Student: The target is the sulfurtransferase complex subunit TusB from Halomonadaceae.

Target sequence: MLHILNKPPHSDAAVQMLNALSNGDSVVLIEDGVQAALYPEWQGWATSAASIFMLAEDAISRGIHSIAITHGLPLIEMDGFVALTEQHEQIISWY

Starting binder sequence: QFVYFTPKDFRRLMRMMRRLKDLDPKEKEKLIDEIMKQMEKALEFLDYEIARYEKKNAKTNKEYLDYKSYKFLFERFYAYLQEIKEELKQ

This is the structural model for those sequences.
């Protein structure tokens, strides 16, 4: 399943998403969701159930791209985001 | 008339988007225009169905949640396609 999150890591949406993760899931953090880069303690970073990506375009527009690079956080381009939507049969948006 | 929009139609549109980078500028613009036209029709269907489910207070329905997700993605991908199209005019 592909999860898309546009809310910060402390939001109800982010908490609900983490509770719904299963092995083999992917997460794409977009819009305000890229704020997770500012919170190394976020439980989402510790999960082994899902691959978590940040949309690079949004990290740039929100001024956190260099922080993401410095911390080695996974970034994905728009083409990669489209590929993830193609690779998963089910998509859930948390907003 | 009415355009039905299914998960299969969504995946087909995503495959079309994935092919853009393999095309020369003229063919890329033509495919972008086709994708944007299909997304516009899909958004009309999605807006209608979302409103229908909301009037029924059925916001936990799986189809409603799927339609909300597709609408969210299409609005974002439509803006991205517009940016590519503008860059092709240079």
């Amino acid at each position: 399943m592909l999860h898309i999150l546009n809310k910060p890591p402390h939001s109800d949406a982010a908490v609900q998403m983490l509770n719904a993760l299963s092995n083999g899931d992917s997460v794409v953090l977009i819009e305000d969701g890229v704020q997770a880069a500012l919170y190394p303690e976020w439980q989402g970073w510790a999960t082994s159930a899902a691959s978590i990506f940040m949309l690079a375009e949004d990290a740039i527009s929100r001024g956190i791209h260099s922080i993401a690079i410095t911390h080695g956080l996974p970034l994905i381009e728009m083409d990669g985001f489209v590929a993830l939507t193609e690779q998963h049969e089910q998509i859930i948006s948390w907003y | 008339q009415f355009v039905y929009f299914t998960p299969k139609d969504f995946r087909r549109l995503m495959r079309m988007m994935r092919r853009l980078k393999d095309l020369d500028p003229k063919e890329k613009e033509k495919l972008i225009d086709e994708i944007m036209k299909q997304m516009e029709k899909a958004l009309e269907f999605l807006d209608y169905e979302i409103a229908r489910y909301e009037k029924k207070n059925a916001k936990t329905n799986k189809e409603y949640l799927d339609y909300k997700s597709y609408k969210f993605l299409f609005e974002r991908f439509y803006a991205y396609l517009q940016e590519i199209k503008e860059e092709l005019k240079q």

Tutor: All structures and outcomes here are computed predictions, and none comes from an experiment.

Student: The first mutant is R18→H/K68→P/F77→M. On the target, R18 forms salt bridges with D79 and E86, K68 lies against Y95, and F77 covers M78, F81, V82 and T85. What happens?

Tutor: Computed binding goes down sharply. H18 keeps only a hydrogen bond to E86, P68 hardly reaches Y95, and M77 touches just F81. Proline may also strain helix 3, but the blame can't be assigned to one edit.

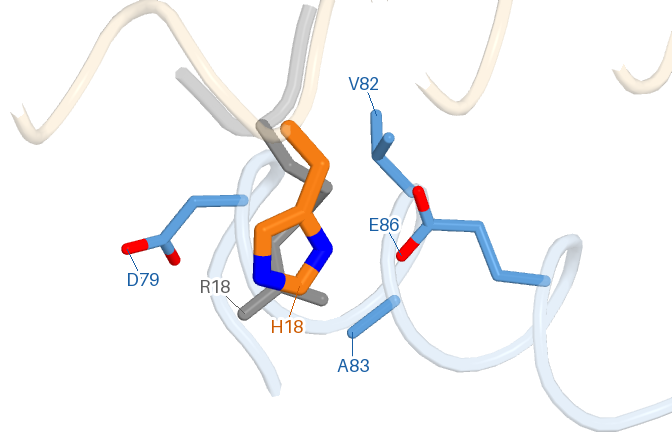
R18→H, with the old side chain gray, the new one orange, and target D79, V82, A83 and E86 blue. Dashes in these pictures mark polar contacts in a single prediction; the description keeps to bonds found in a majority of the models.

Student: Back on the starting design, Y80 in helix 3 rests on target M78. What about Y80→W?

Tutor: It is predicted to be harmless, with no gain, so it isn't kept. The larger ring also reaches target D79, while binder R18 loses its salt bridge there, perhaps an even trade.

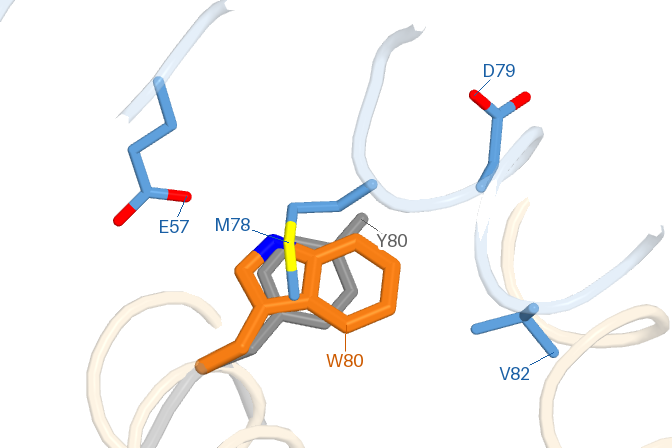
Y80→W beside target E57, M78, D79 and V82.

Student: And F77→H, on the target patch of M78, F81, V82 and T85?

Tutor: This mutant underperforms in silico. Histidine hydrogen-bonds to T85 but leaves M78. A smaller, more polar ring probably suits this largely hydrophobic patch less well.

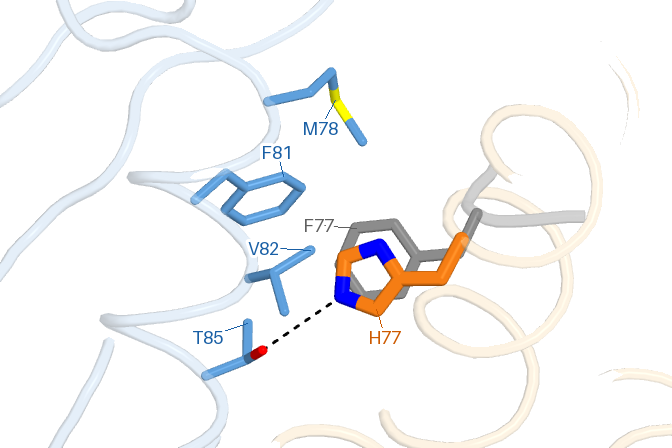
F77→H facing target M78, F81, V82 and T85.

Student: What does F77→Y do on that patch?

Tutor: It is predicted to be helpful and becomes the running best. Tyrosine holds on to M78, F81 and V82 and hydrogen-bonds to T85, so it seems to add a polar contact while preserving the large ring. Binder K68 also gains a hydrogen bond to target Y95.

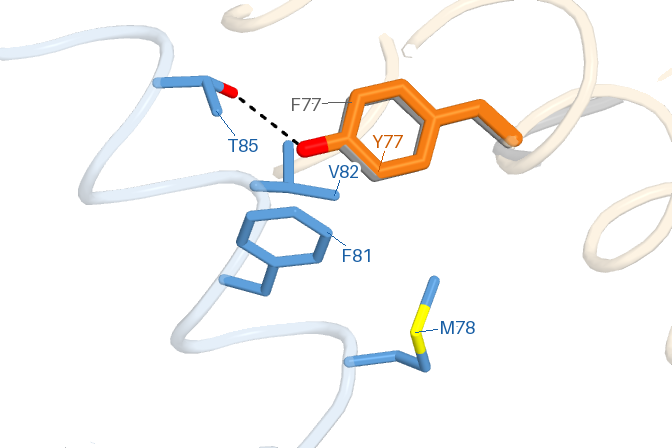
F77→Y facing target M78, F81, V82 and T85.

Student: K68, in helix 3, now both leans on target Y95 and hydrogen-bonds to it. How does K68→R fare?

Tutor: Computed binding goes up, and R68 joins Y77 in the running best. The contacts are the same, so they don't explain the gain. Arginine's flat guanidinium group may sit better against the aromatic ring.

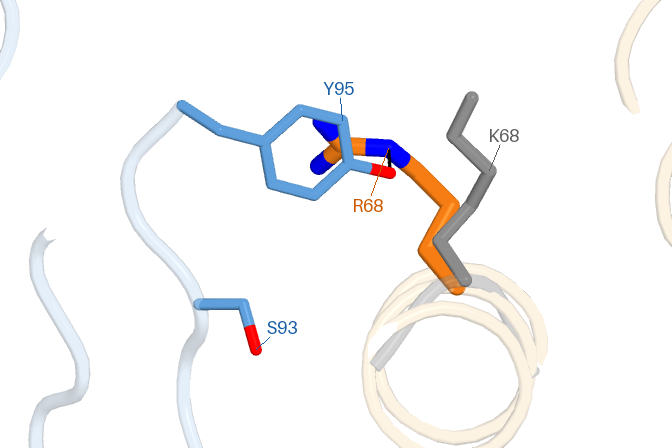
K68→R near target S93 and Y95.

Student: R11, in helix 1, only grazes target E86 and E89. What about R11→K?

Tutor: Computed binding holds level, and the running best stands. Lysine lies against E86 and hydrogen-bonds to the target backbone at T85 and H88, bonds that may do little more than replace those to water.

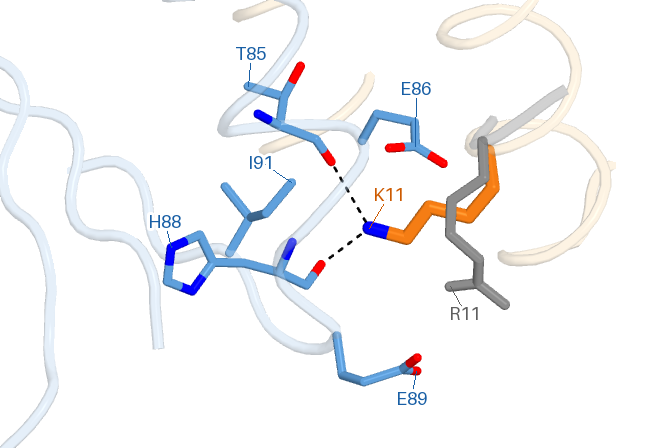
R11→K near target T85, E86, H88, E89 and I91.

Student: Y77 covers target M78, F81 and V82 and bonds to T85. What happens with Y77→N?

Tutor: The mutant is expected to be a much weaker binder. It can't be placed reliably on the target, so there are no contacts to read. Asparagine is presumably too small and polar to replace the ring.

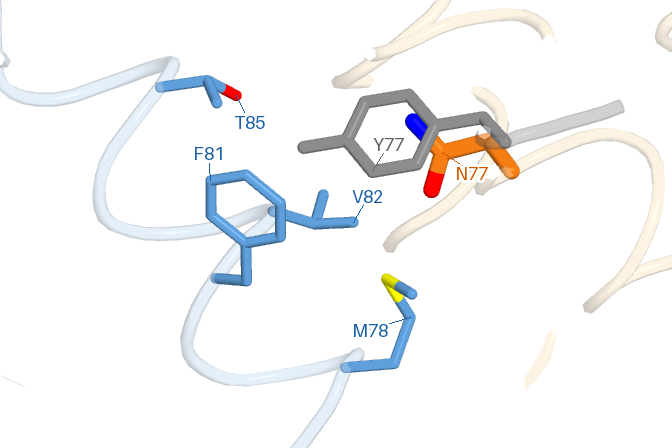
Y77→N with target M78, F81, V82 and T85.

Student: L73, in helix 3, nestles among target I4, F81, T85 and I91. And L73→A?

Tutor: That is predicted to destabilize the complex severely. Alanine only brushes I91, probably leaving a hydrophobic hollow unfilled.

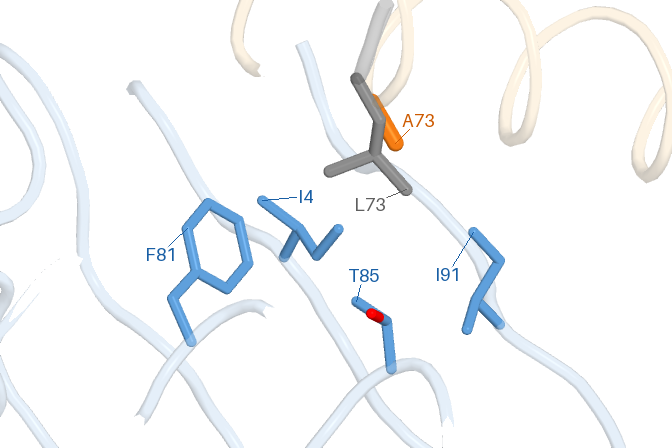
L73→A among target I4, F81, T85 and I91.

Student: Next is M36→L/R68→K/Y77→F. M36, in helix 2, has no lasting target contact, while R68 and Y77 hydrogen-bond to target Y95 and T85 respectively.

Tutor: It underperforms badly in silico. L36 stays off the interface, K68 keeps its Y95 contacts, and F77 loses the bond to T85. Undoing two helpful edits is the likely cause, though L36 may contribute.

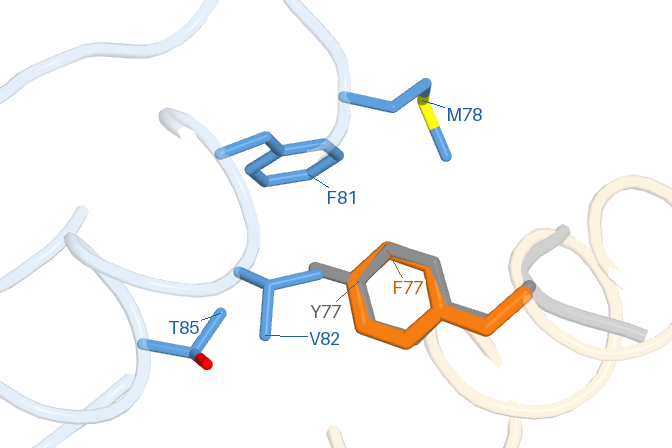
Y77→F against target M78, F81, V82 and T85.

Student: What about R68→Q, where arginine rests on target Y95 and bonds to it?

Tutor: It is predicted to be harmful. Glutamine keeps a hydrogen bond but no longer lies against Y95, suggesting that the longer side chain's surface contact matters.

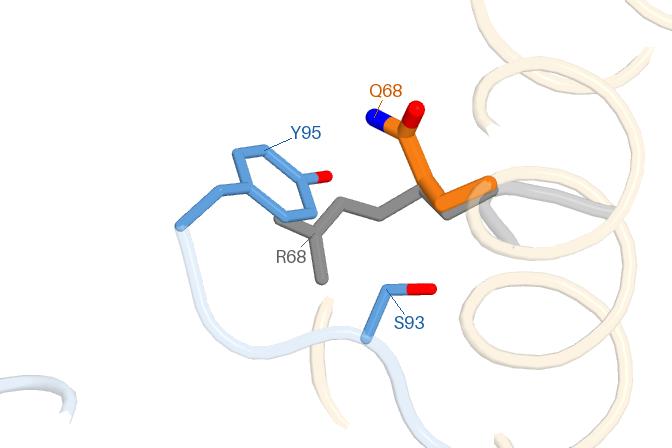
R68→Q near target S93 and Y95.

Student: R15, in helix 1, forms a salt bridge with target E86. Does R15→K matter?

Tutor: Computed binding is about the same, and the edit isn't kept. Lysine touches E86 without the salt bridge, so that bridge appears dispensable.

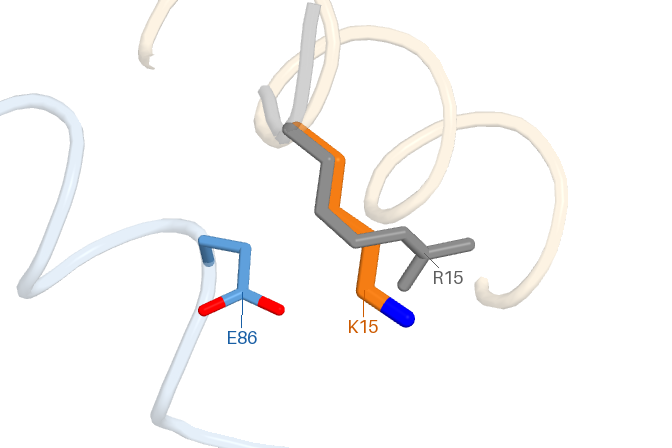
R15→K beside target E86.

Student: And R11→Y, replacing the arginine that skims target E86 and E89?

Tutor: Computed binding goes down. Tyrosine contacts target E86, H88 and E89 and adds backbone hydrogen bonds, but binder F10 and M14 lose target T85, and M14 also loses V82. The ring may win its contacts by displacing its neighbors.

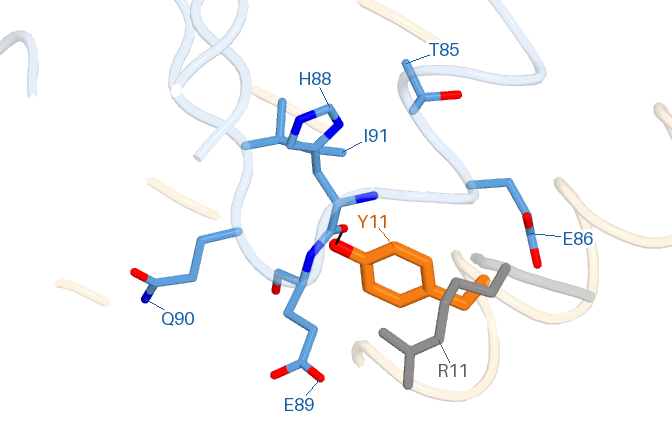
R11→Y near target T85, E86, H88, E89, Q90 and I91.

Student: How about R11→K/L73→V/Y80→W? On the target, R11 grazes E86 and E89, L73 meets I4, F81, T85 and I91, and Y80 rests on M78.

Tutor: This mutant outperforms in silico, and all three edits enter the running best. K11 hydrogen-bonds to the target backbone at E86 and H88, V73 touches only I91, and W80 stays on M78. Binder S69 and Y70 gain contacts with target I92 and I91, so valine may let helix 3 settle differently. K11 and W80 are each neutral alone, but V73 isn't isolated, so the credit goes to the combination.

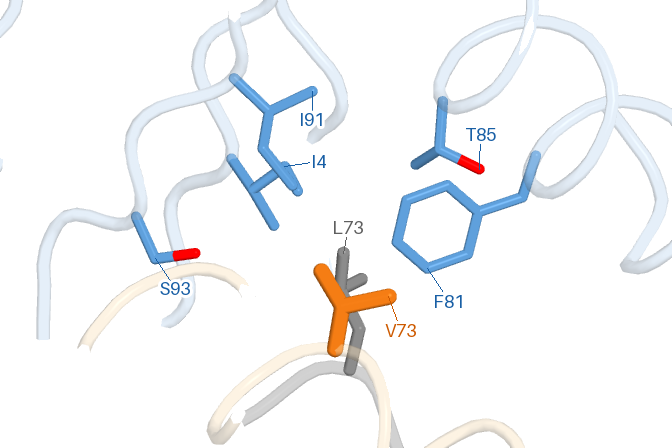
L73→V among target I4, F81, T85, I91 and S93.

Student: Then comes M14→I/R76→K/Y77→F. M14 touches target T85 and E86, R76 pairs with target E57 and D58 and touches M78, and Y77 now bonds to T85 and the backbone of F81 and V82.

Tutor: It is expected to be a weaker binder. I14 keeps the same partners, K76 trades E57 for target E31 and leaves M78, and F77 loses the hydrogen bonds. Any of the edits could contribute.

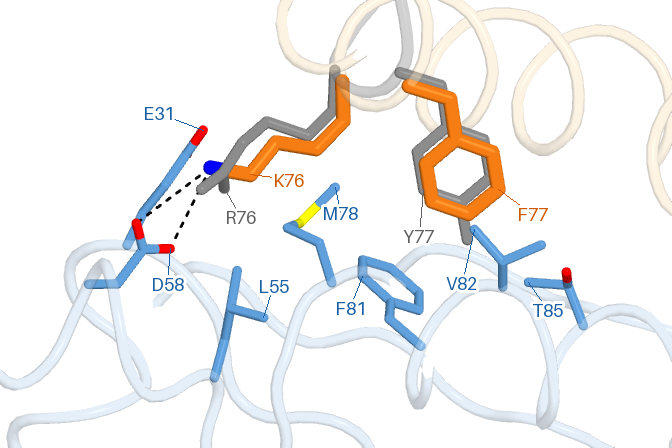
Y77→F and R76→K with target E31, D58, M78, F81, V82 and T85.

Student: F72, in helix 3, spans target I4, N6, I30, S93 and Y95. What does F72→I do?

Tutor: It is predicted to destabilize the complex. Isoleucine makes only glancing contact with I30 and S93, and binder Y70 and V73 lose target I91. This broad site seems to need the ring's reach.

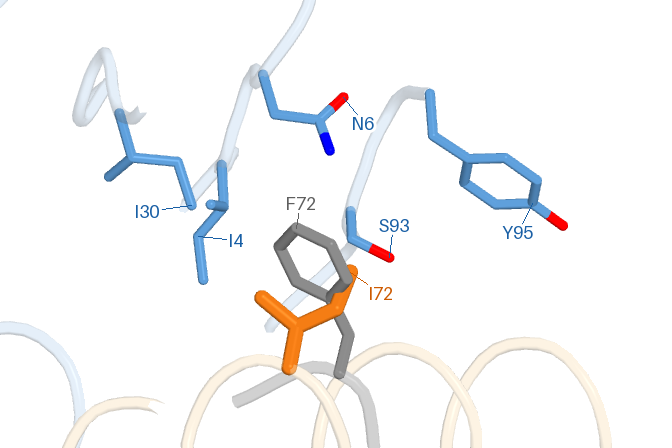
F72→I among target I4, N6, I30, S93 and Y95.

Student: And M36→L/D47→N/F72→I, which replaces that same ring plus two helix 2 residues with no regular target contact?

Tutor: Computed binding drops steeply against the running best. I72 again loses most of the ring's contacts. L36 and N47 remain off the interface, so any added cost may arise within the binder's own fold.

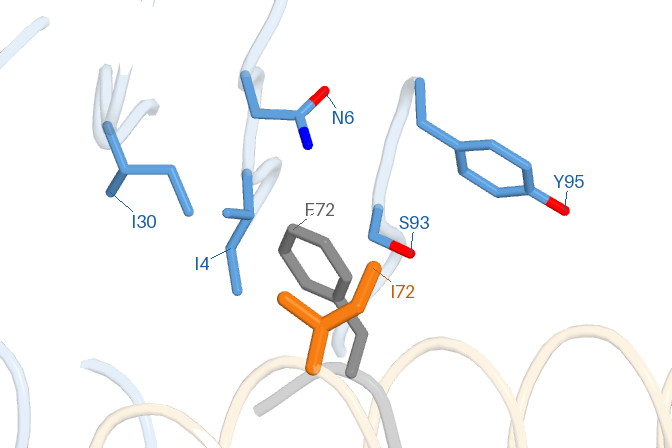
F72→I with target I4, N6, I30, S93 and Y95.

Student: What about Y77→F alone, given tyrosine's hydrogen bonds to target F81, V82 and T85?

Tutor: It is predicted to be harmless, though Y77 stays. Phenylalanine loses those bonds but covers the same patch, and binder W80 gains target D79 and V82, which may compensate. The hydroxyl's value apparently depends on its surroundings.

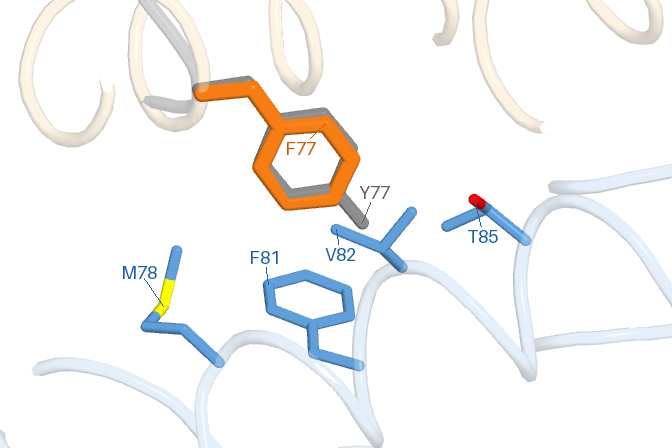
Y77→F facing target M78, F81, V82 and T85.

Student: M17, in helix 1, touches target V82. How does M17→I fare?

Tutor: It is predicted to be very harmful. Isoleucine still touches V82, and although binder K11 loses a bond to target E86 and contact with E89, that hardly explains so large a drop. A branched side chain may fit poorly where flexible methionine sits.

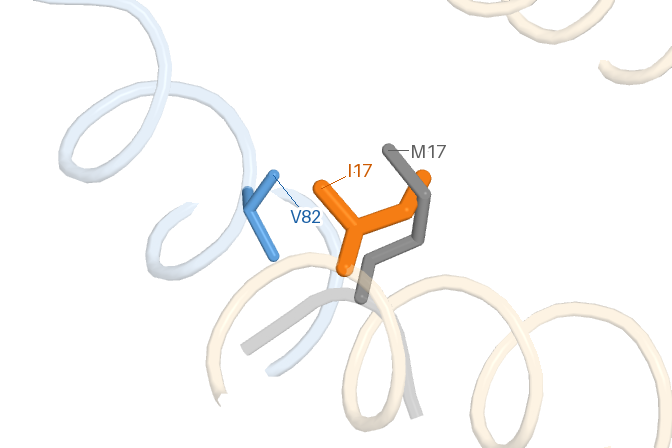
M17→I beside target V82.

Student: And M17→I/R76→K/Y77→F? On the target, M17 meets V82, R76 pairs with E57 and D58, and Y77 bonds to the patch around T85.

Tutor: It is expected to be a far weaker binder. I17 keeps V82, K76 pairs with target E31 and D58, and F77 lacks the hydrogen bonds. M17→I could account for the loss, given its effect alone.

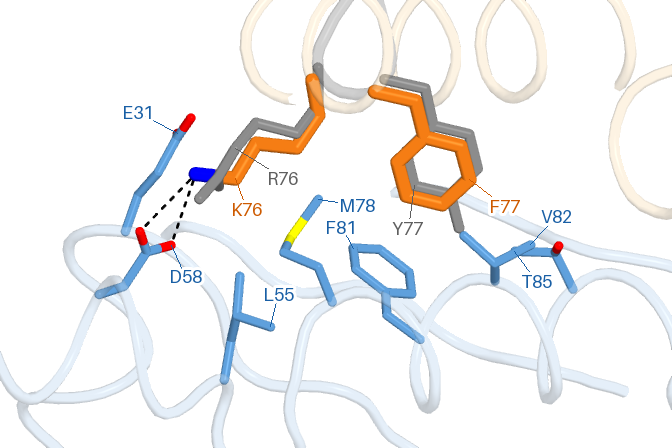
Y77→F and R76→K near target E31, D58, M78, F81, V82 and T85.

Student: Which design is best overall?

Tutor: The one carrying R11→K/K68→R/L73→V/F77→Y/Y80→W. It far outperforms the start in silico, and its interface is predicted with confidence.

Final binder sequence: QFVYFTPKDFKRLMRMMRRLKDLDPKEKEKLIDEIMKQMEKALEFLDYEIARYEKKNAKTNKEYLDYRSYKFVFERYYAWLQEIKEELKQ

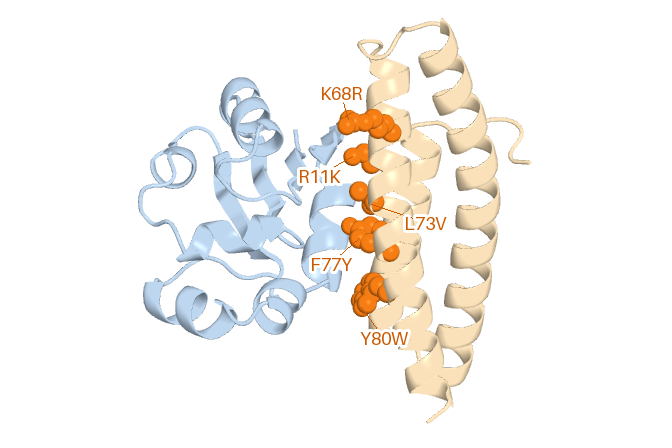
The final complex, with the target pale blue, the binder pale orange, and side chains that differ from the start as orange spheres.

Student: So what does this target want from a binder?

Tutor: The predictions favor large aromatic rings on helix 3: phenylalanine at 72 for the target surface around I4, I30 and Y95, and tyrosine at 77 for M78, F81, V82 and T85. Phenylalanine does as well at 77 in the final design. They favor arginine at 68 against target Y95, and a hydrophobic side chain larger than alanine at 73, with valine doing well alongside K11 and W80. Binder R76 complements target E57 and D58, though its contribution is never isolated.

On helix 1, they favor methionine at 17 against target V82, and accept lysine or arginine at 11 and 15 near target E86. They disfavor small or polar replacements for the ring at 77, alanine at 73, isoleucine at 17 or 72, glutamine at 68, and tyrosine at 11.